Substitutions in a minibinder against a Bathyarchaeota endonuclease

The starting design is an 83-residue minibinder that lays one strand and two helices against an endonuclease from unclassified Candidatus Bathyarchaeota. All structures and effects described here are computed predictions, with no experiment behind them.

Target sequence: MRGVYTLLIYLNECKNVKVGSLGEFSFPSGFYSYTGSAMGFGAQSLGGRVSRHILKAKRLKWHIDWLLAVEEARIVSFFTRRSDQRLECIINQAIKNSCGGKVLFPRFGASDCRSSCVSHLLYFGERSPLNGIKEVYRKVLENLPERSKPCNKKERT

Starting design: QLSLAEQAPEIAFNIFKYLAKNIFGESEEEELDVFEGDADLLQKIIENLEVYKEGGKIKAKVKLENDDGEVNIYRFDVEELLQ

Computed backbone of the complex, before any changes:
């Protein structure tokens, strides 16, 4: 199963975290959202990717892994949307705009981004964005542009 | 050719979806292919998952304890689960 996912993360204490080669940052306590895509199979499927993020004992690969390895960080909830299109930038920008998410760490989780997303990690302070993220996931189809249809060519069979 | 260990994360997630919908009576937003999930339940499933071969088929087993201390064992045929 392919698609987009968002992790709702709560960090219960301010922590300094070295994030791979991106740098070392001070992460304030509070709620974060992380949005990614899964376009593969098995461990790289939508379910495999979300399950891997929940595991504490894992190899550190993505920027989010270094944050999630901190004992004070917990995934509270997650959202998935099945899609053959890469929706992570659309979803991430919708969460930023609709829920008041702030970019604290530019380029975080954005190395695979083909769009203008500055960061796929958003900060919300101590007010949970849960209901706002849920609403973004419910409305994603209503806001999709009609840009991915090569509909001018239809072979008769 | 994926190993059992490589398949386990996806198997755990599909067991989670099945149990959340059919056993725990949790509301699901499947009309839009959207799913909201409790991370604690998925973590428990991952921690208690056994994937094994039996009779040439891939099987999965999850042991879960409820709040009353009762242990339930859920068994799955992985081919059917992943369809």
């Amino acid at each position: 199963m392919r698609g987009v996912y968002t992790l709702l993360i709560y960090l219960n204490e301010c922590k300094n975290v070295k994030v791979g080669s991106l740098g070392e940052f001070s992460f304030p306590s509070g709620f974060y959202s992380y949005t990614g895509s899964a376009m593969g199979f098995g461990a790289q499927s939508l379910g495999g990717r979300v399950s891997r993020h929940i595991l504490k004992a894992k190899r550190l690969k993505w920027h989010i892994d270094w944050l999630l390895a901190v004992e004070e960080a917990r995934i509270v909830s997650f959202f998935t949307r099945r899609s053959d299109q890469r929706l992570e930038c659309i979803i991430n920008q919708a969460i930023k705009n609709s829920c008041g998410g702030k970019v604290l760490f530019p380029r975080f989780g954005a190395s695979d981004c083909r769009s203008s997303c500055v960061s796929h990690l958003l900060y919300f302070g101590e007010r949970s964005p849960l209901n706002g993220i849920k609403e973004v996931y419910r409305k994603v189809l209503e806001n999709l542009p009609e840009r991915s249809k090569p509909c001018n060519k239809k072979e008769r069979t | 050719q994926l190993s059992l260990a490589e398949q386990a994360p996806e198997i755990a997630f599909n067991i989670f979806k099945y149990l959340a919908k059919n056993i725990f009576g949790e509301s699901e937003e499947e009309e839009l292919d959207v799913f909201e999930g409790d991370a604690d339940l998925l973590q428990k499933i991952i921690e208690n998952l056994e994937v094994y071969k039996e009779g040439g088929k891939i099987k999965a087993k999850v042991k879960l304890e409820n709040d009353d201390g009762e242990v339930n064992i859920y068994r799955f045929d992985v081919e059917e689960l992943l369809q």

The binder's Asp33, Phe35 and Gly37 pair backbone to backbone with target Arg82, Thr80 and Phe78. From the binder's first helix, Phe13 and Phe16 reach target Phe78, while Leu42, Gln43 and Ile46 in its second helix gather around target Ile54. Each mutant is built on the best design so far and compared with it.

1. V34I changes a strand residue resting on target Arg81 and Tyr137, and Q43R a second-helix residue on target Ile54. The pair is predicted to be beneficial, and both are carried forward. Ile34 meets target Tyr137 and Leu141. Arg43 stays on target Ile54 and hydrogen-bonds to the backbone of target Ile75, despite the like charge of target Arg74 nearby. Either the added nonpolar bulk or the new bond could explain the gain.

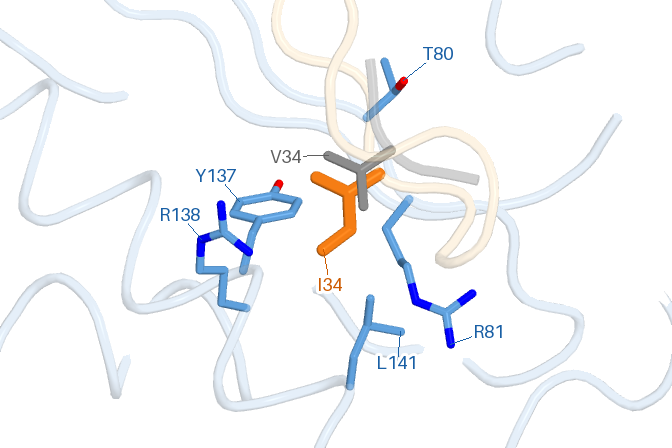
V34I beside target Thr80, Arg81, Tyr137, Arg138 and Leu141, with the old side chain gray, the new one orange and target residues blue. Dashes in these pictures mark polar contacts in a single prediction; only those that persist from model to model count as bonds in the text.

2. K17R alters a first-helix lysine that only grazes target Met1, and I46L an isoleucine lying against target Ser51, Ile54 and Leu55. The predicted effect is neutral, and neither is kept. Both new side chains have the same partners as before, and binder Leu32 gains a backbone hydrogen bond to target Arg81. Such conservative substitutions probably present much the same surface.

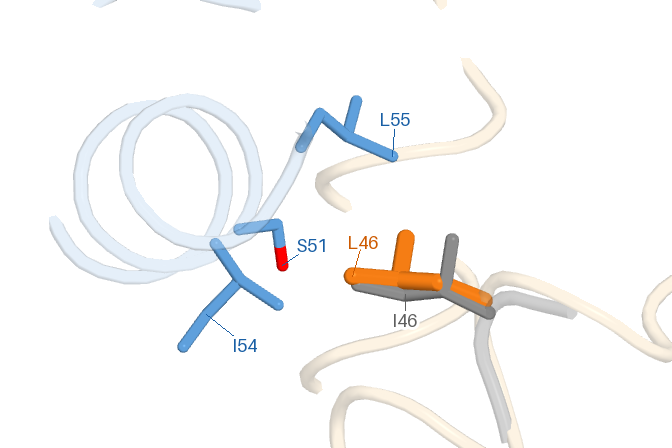
I46L with target Ser51, Ile54 and Leu55.

3. This mutant combines F13I, E36Y and D38E. Phe13 sits on target Gly47, Val50 and Phe78, Glu36 touches target Phe79 and forms a salt bridge with target Lys134, and Asp38 hardly reaches the target. The combination is predicted to be deleterious. Ile13 misses target Val50, Tyr36 trades the salt bridge for wider packing that includes target Ser77 and Leu130, and Glu38 remains peripheral. Binder Gly37 also loses a backbone hydrogen bond to target Ser77. Any of these losses may contribute.

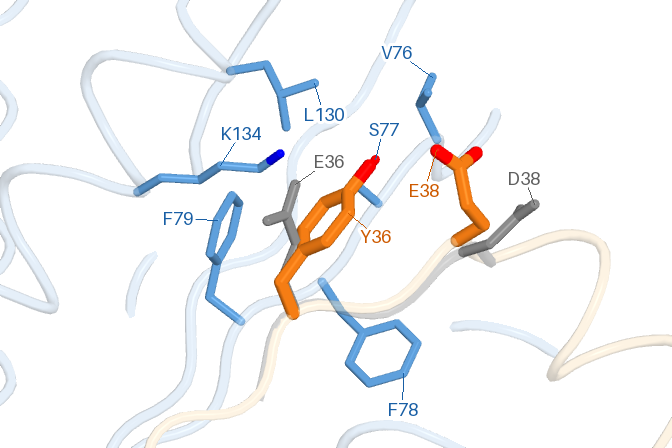
E36Y and D38E with target Val76 to Phe79, Leu130 and Lys134.

4. F35N and L42I replace two residues touching target Phe78; Phe35 also pairs with target Thr80, and Leu42 contacts target Ile54. Together they are predicted to be strongly deleterious. The binder can no longer be placed reliably, so new contacts are unknown. A polar asparagine in the strand and a β-branched isoleucine in the helix could each disturb the nonpolar cluster around target Phe78.

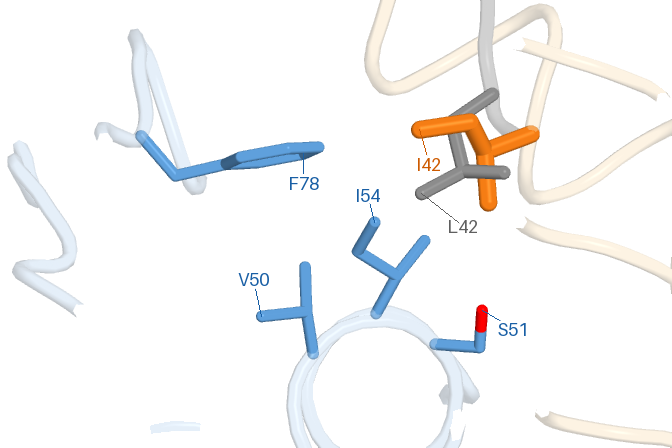
L42I with target Val50, Ser51, Ile54 and Phe78.

5. F13Y and F35Y add hydroxyls to two rings on target Phe78, while I34E puts a charge where isoleucine meets target Tyr137 and Leu141. This mutant is predicted to be deleterious. Glu34 only brushes the target, Tyr13 loses target Val50, and Tyr35 keeps its backbone pairing but leaves target Phe78. A salt bridge from binder Glu29 to target Arg138 also goes. Glutamate plausibly suits its partly nonpolar site poorly, though its effect is not isolated.

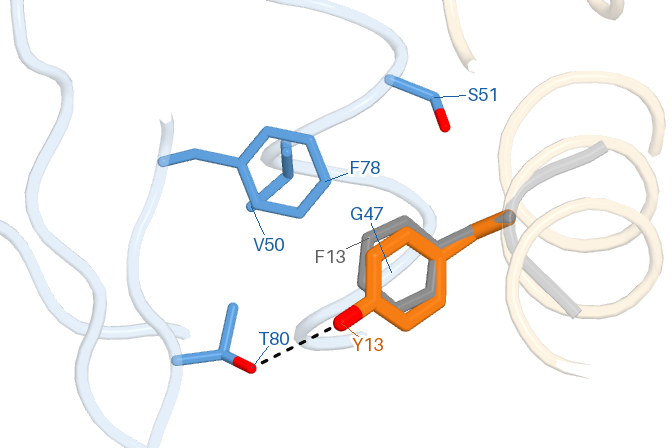
F13Y with target Gly47, Val50, Ser51, Phe78 and Thr80.

6. F13Y and F16A change the first-helix rings on target Phe78, and I46L the residue on target Ser51, Ile54 and Leu55. The set is predicted to be beneficial, and all three join the best design so far. Tyr13 gives up target Val50 but touches and hydrogen-bonds to target Thr80. Ala16 has no lasting contact, and binder Leu46 keeps the isoleucine's partners. The hydrogen bond, absent in mutant 5, is a plausible source of the gain, and the smaller Ala16 may give the tyrosine room to form it.

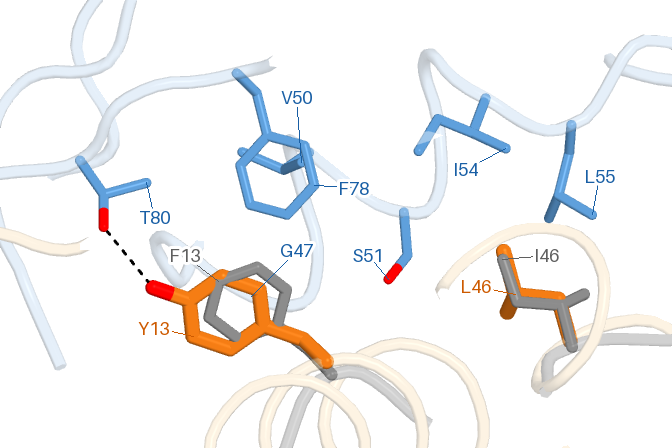
F13Y and I46L with target Gly47, Val50, Ser51, Ile54, Leu55, Phe78 and Thr80.

7. E36R reverses the charge paired with target Lys134, and A39I enlarges a second-helix alanine that nestles against target Ile75 and shares a backbone hydrogen bond with target Val76. The prediction is strongly deleterious. Arg36 lies on target Phe79 and Leu130 with no salt bridge. Ile39 reaches target Ile54, Ser77 and Phe78 but loses the backbone bond, and links from binder Asp40 to target Arg74 and binder Arg43 to target Ile75 disappear. Crowding at position 39 and charge repulsion at 36 are both possible causes.

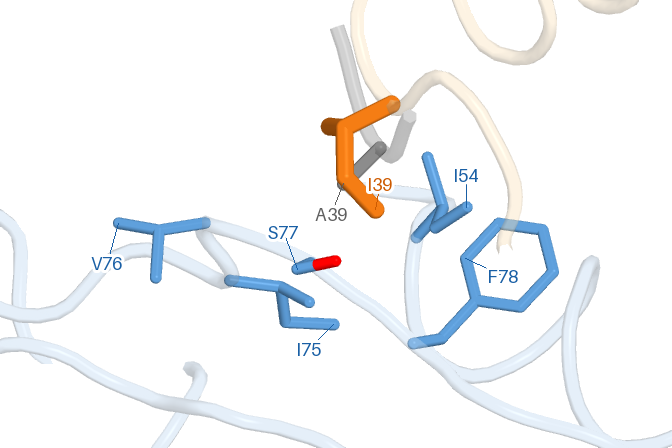
A39I with target Ile54 and Ile75 to Phe78.

8. Y13A removes the ring on target Gly47, Phe78 and Thr80, G37V adds a side chain where the backbone pairs with target Phe78, and D40E lengthens the acid bridged to target Arg74. These substitutions are predicted to be strongly deleterious, and no dependable arrangement of the complex emerges. Alanine probably leaves a gap, and valine may obstruct the close approach of the strands.

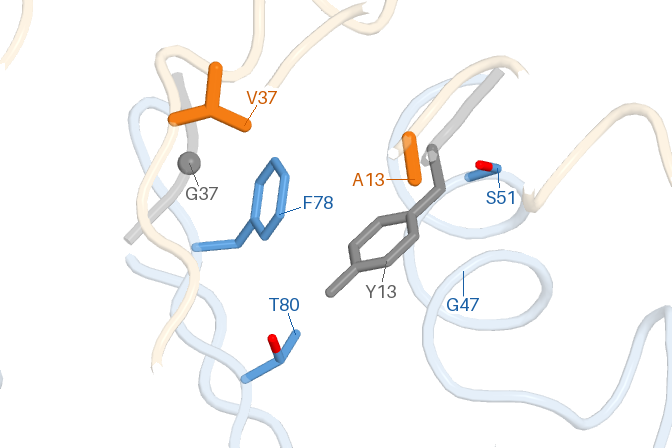
Y13A and G37V with target Gly47, Ser51, Phe78 and Thr80.

9. F35Y modifies the strand ring on target Phe78, and L46Q makes the residue on target Ser51, Ile54 and Leu55 polar. The mutant is predicted to be neutral and is not adopted. Tyr35 preserves the phenylalanine's contacts, Gln46 leaves target Ile54 but hydrogen-bonds to the backbone of target Ser51, and binder Tyr13 picks up target Val50. Both positions seem able to accommodate a polar group.

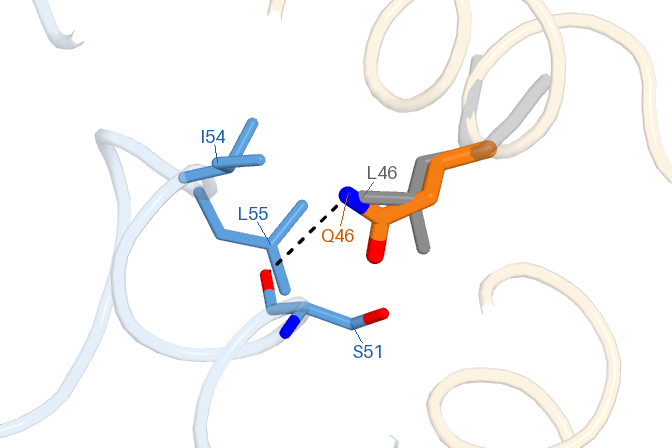
L46Q with target Ser51, Ile54 and Leu55.

10. D33S, I34W and A39L come together. Asp33 holds target Arg82 by backbone pairing and a salt bridge, Ile34 rests on target Arg81 and Tyr137, and Ala39 on target Ile75 and Val76. The result is predicted to be strongly deleterious. The binder shifts: Ser33 pairs with target Thr80, Trp34 lies on target Phe79 and Lys134, Leu39 lacks the backbone bond to target Val76, and Tyr13 leaves target Thr80. The strand appears to slip out of register, perhaps to fit the larger side chains.

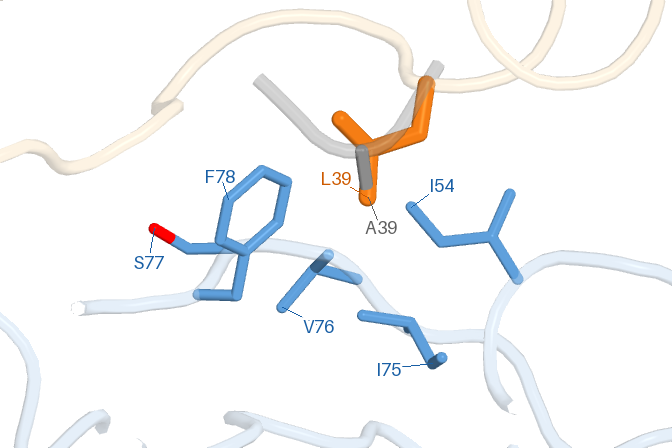
A39L with target Ile54 and Ile75 to Phe78.

11. Y13R, F35Y and G37F all change neighbours of target Phe78, two that lean on it and a glycine that pairs with its backbone. A strongly deleterious effect is predicted, with no trustworthy placement of the binder. Since F35Y is tolerated in mutant 9, suspicion falls on the charge at position 13 or the bulk at 37.

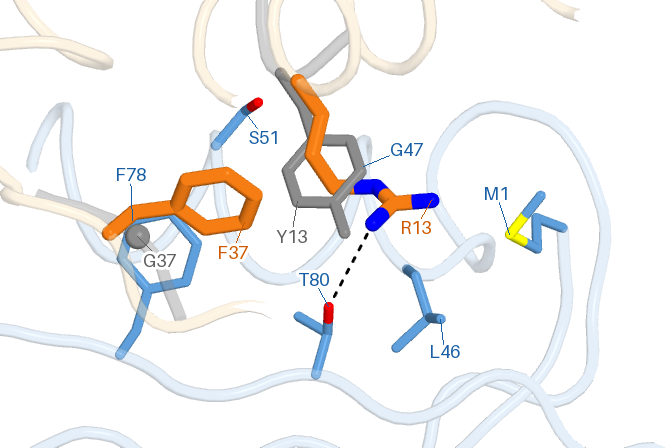
Y13R and G37F with target Met1, Leu46, Gly47, Ser51, Phe78 and Thr80.

12. P9L replaces a first-helix proline whose backbone bonds to target Ser51, I34V shortens the residue on target Arg81 and Tyr137, and A39M extends the one on target Ile75 and Val76. This set is predicted to be strongly deleterious. The binder docks differently, with Leu9 on target Gly47, Val50 and Phe78, and Val34 on target Phe79 and Lys134. Met39 spreads to target Ile54 and Phe78. As with isoleucine and leucine there, the backbone bond to target Val76 is gone, suggesting that position 39 has little spare room.

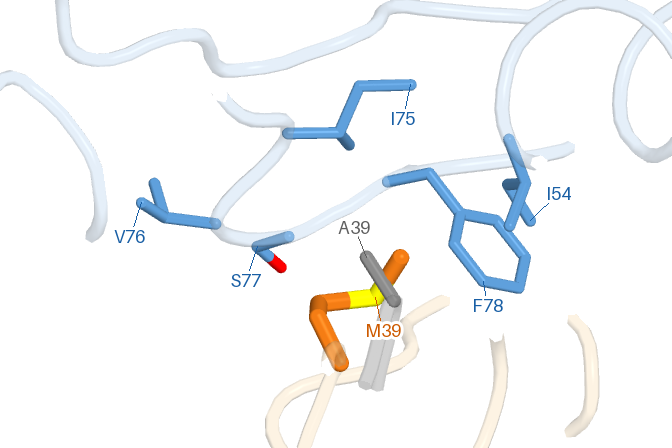
A39M with target Ile54 and Ile75 to Phe78.

13. P9S, E10L and R43I change residues that hydrogen-bond to target Ser51, Ser45 and Ile75, respectively. The mutant is predicted to be deleterious. Ser9 bonds to the backbone of target Ser51, while Leu10 simply rests on target Gly47 and Ile43 on target Ile54. Binder Tyr13 also loses its hold on target Thr80. New packing appears elsewhere but apparently does not make up for the lost polar contacts.

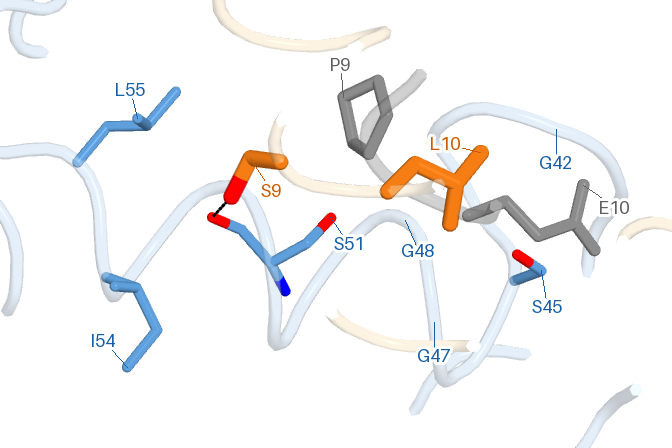
P9S and E10L with target Gly42, Ser45, Gly47, Gly48, Ser51, Ile54 and Leu55.

14. N14H alters a first-helix residue with no stable target partner, E36T the glutamate on target Phe79 and Lys134, and L42F the leucine on target Ile54 and Phe78. The three are predicted to be beneficial together and are carried forward. Phe42 adds target Val50 and Ser51 to the leucine's partners, Thr36 keeps target Phe79 without the salt bridge, and His14, Tyr13 and Glu10 all engage target Met1. Fuller packing at position 42 or around target Met1 may outweigh the losses, which include the hydrogen bonds from binder Pro9 and Arg43.

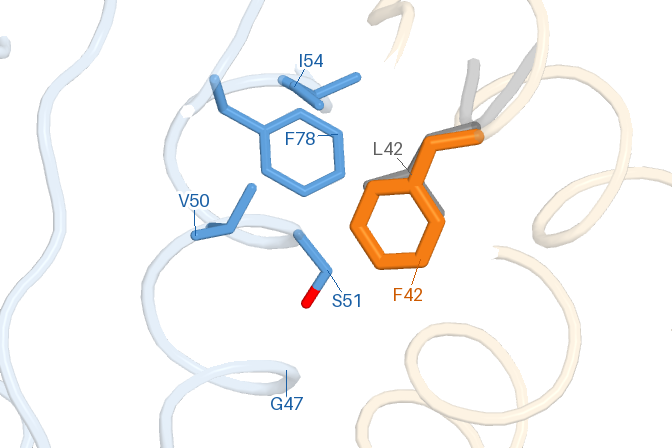
L42F with target Gly47, Val50, Ser51, Ile54 and Phe78.

15. D33Y replaces the acid paired with target Arg82, and F42Q the ring among target Val50, Ser51, Ile54 and Phe78. The pair is predicted to be strongly deleterious, leaving the binder's position uncertain. Tyrosine cannot form the salt bridge, and glutamine brings an amide into a mostly nonpolar site, so either could be responsible.

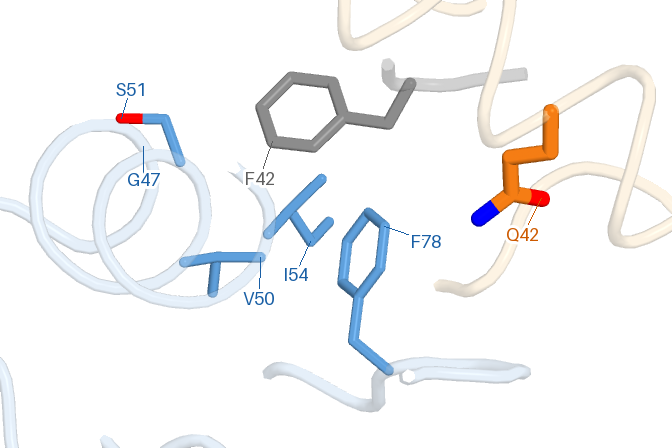
F42Q, laid onto the earlier design's pose, with target Gly47, Val50, Ser51, Ile54 and Phe78.

16. I23V and Y52W affect binder residues with no regular target contact, while D40E changes the salt-bridge partner of target Arg74. Their predicted effect is neutral, and the best design so far stands. None of the new residues holds a contact, which suggests that this salt bridge is dispensable and that D40E is an unlikely main cause of the result in mutant 8.

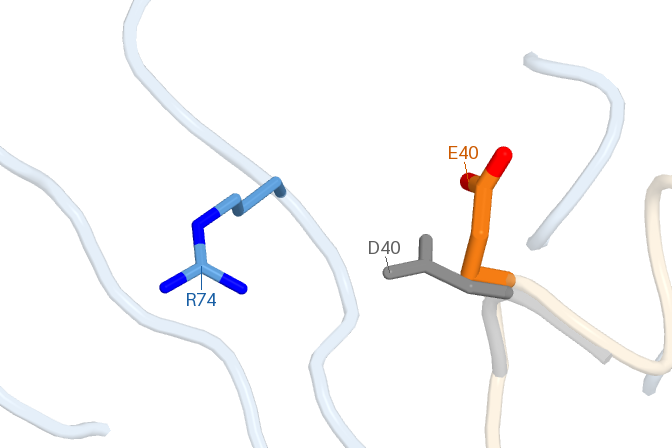
D40E with target Arg74.

17. S27N, in a binder loop, accompanies Y52W and K53R in the second strand; none of the old residues consistently meets the target. This mutant is predicted to be neutral and is set aside. The new residues also stay off the interface, which probably explains the result, although binder Glu10 gains hydrogen bonds to target Ser45 and Gly47.

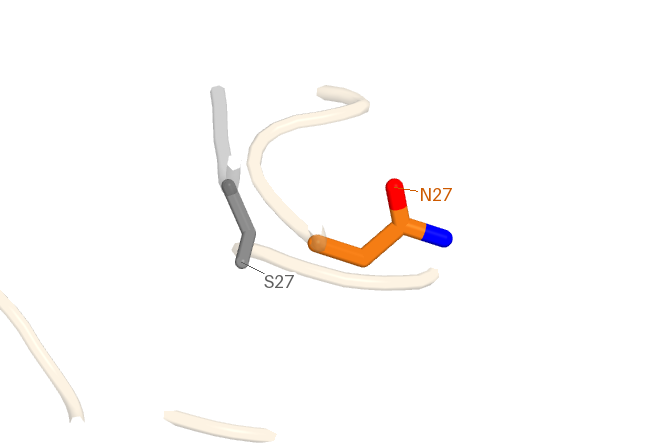
S27N, with no target residue near enough to be drawn.

18. Y13W enlarges the ring bonded to target Thr80, F42L shrinks the one among target Val50, Ser51, Ile54 and Phe78, and R43E reverses a charge beside target Ile54. The combination is predicted to be deleterious. The binder moves, Trp13 touches target Thr80 without a hydrogen bond, Leu42 loses target Val50 and Ser51, and Glu43 stays on target Ile54. Binder Glu10 and His14 release target Met1. Undoing contacts gained in mutants 6 and 14 is a likely reason.

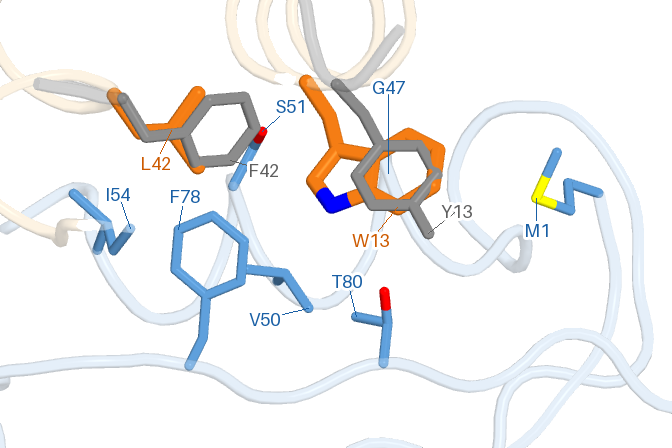
Y13W and F42L with target Met1, Gly47, Val50, Ser51, Ile54, Phe78 and Thr80.

19. E10W, E28W and R43S replace a glutamate bonded to the backbone of target Met1, a loop glutamate bridged to target Lys134, and the arginine on target Ile54. They are predicted to be strongly deleterious as a set. Trp10 only skims target Ser45, Ser43 scarcely reaches target Ile54, and Trp28 finds no steady partner. The binder shifts, and Asp33 loses its backbone pairing with target Arg82. These outer contacts may collectively help keep the binder aligned.

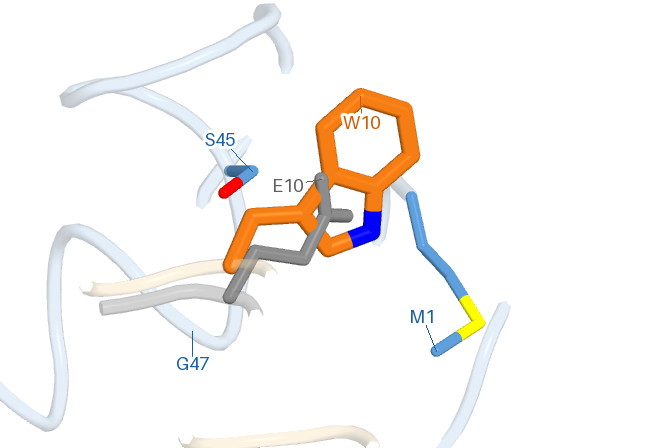
E10W with target Met1, Ser45 and Gly47.

The best design overall is mutant 14, which is predicted to be a large improvement on the start. It carries F13Y, N14H, F16A, V34I, E36T, L42F, Q43R and I46L.

Final design: QLSLAEQAPEIAYHIAKYLAKNIFGESEEEELDIFTGDADLFRKILENLEVYKEGGKIKAKVKLENDDGEVNIYRFDVEELLQ

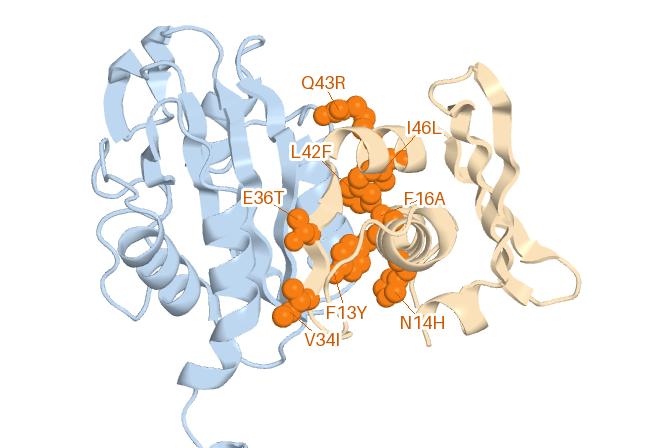
The whole final complex, with the target pale blue, the binder pale orange and side chains that differ from the start as orange spheres.

The predictions favor a binder that pairs a strand with target Phe78 to Arg82 and covers the adjoining nonpolar patch at target Val50, Ile54 and Phe78. Because the substitutions come in groups, preferences at single positions are inferences. Along the paired segment, the favored residues are aspartate at 33 facing target Arg82, a medium-sized nonpolar side chain at 34 against target Tyr137, an aromatic ring at 35 and glycine at 37. Threonine serves at 36 without a salt bridge.

In the binder's helices, the predictions favor tyrosine at 13, which can both cover target Phe78 and bond to target Thr80, alanine at 39 for a close approach to target Val76, and phenylalanine at 42 to fill the patch. Binder Glu10, His14, Glu28 and Arg43 supply contacts around the rim. There is more latitude at binder positions 40 and 46 and away from the interface.

The changes to avoid, on these predictions, are added bulk at binder positions 37 or 39, loss of the ring at 13 or 35, a polar residue at 42, an acid or a very large ring at 34, and removal of Asp33 or of several charged rim residues at once.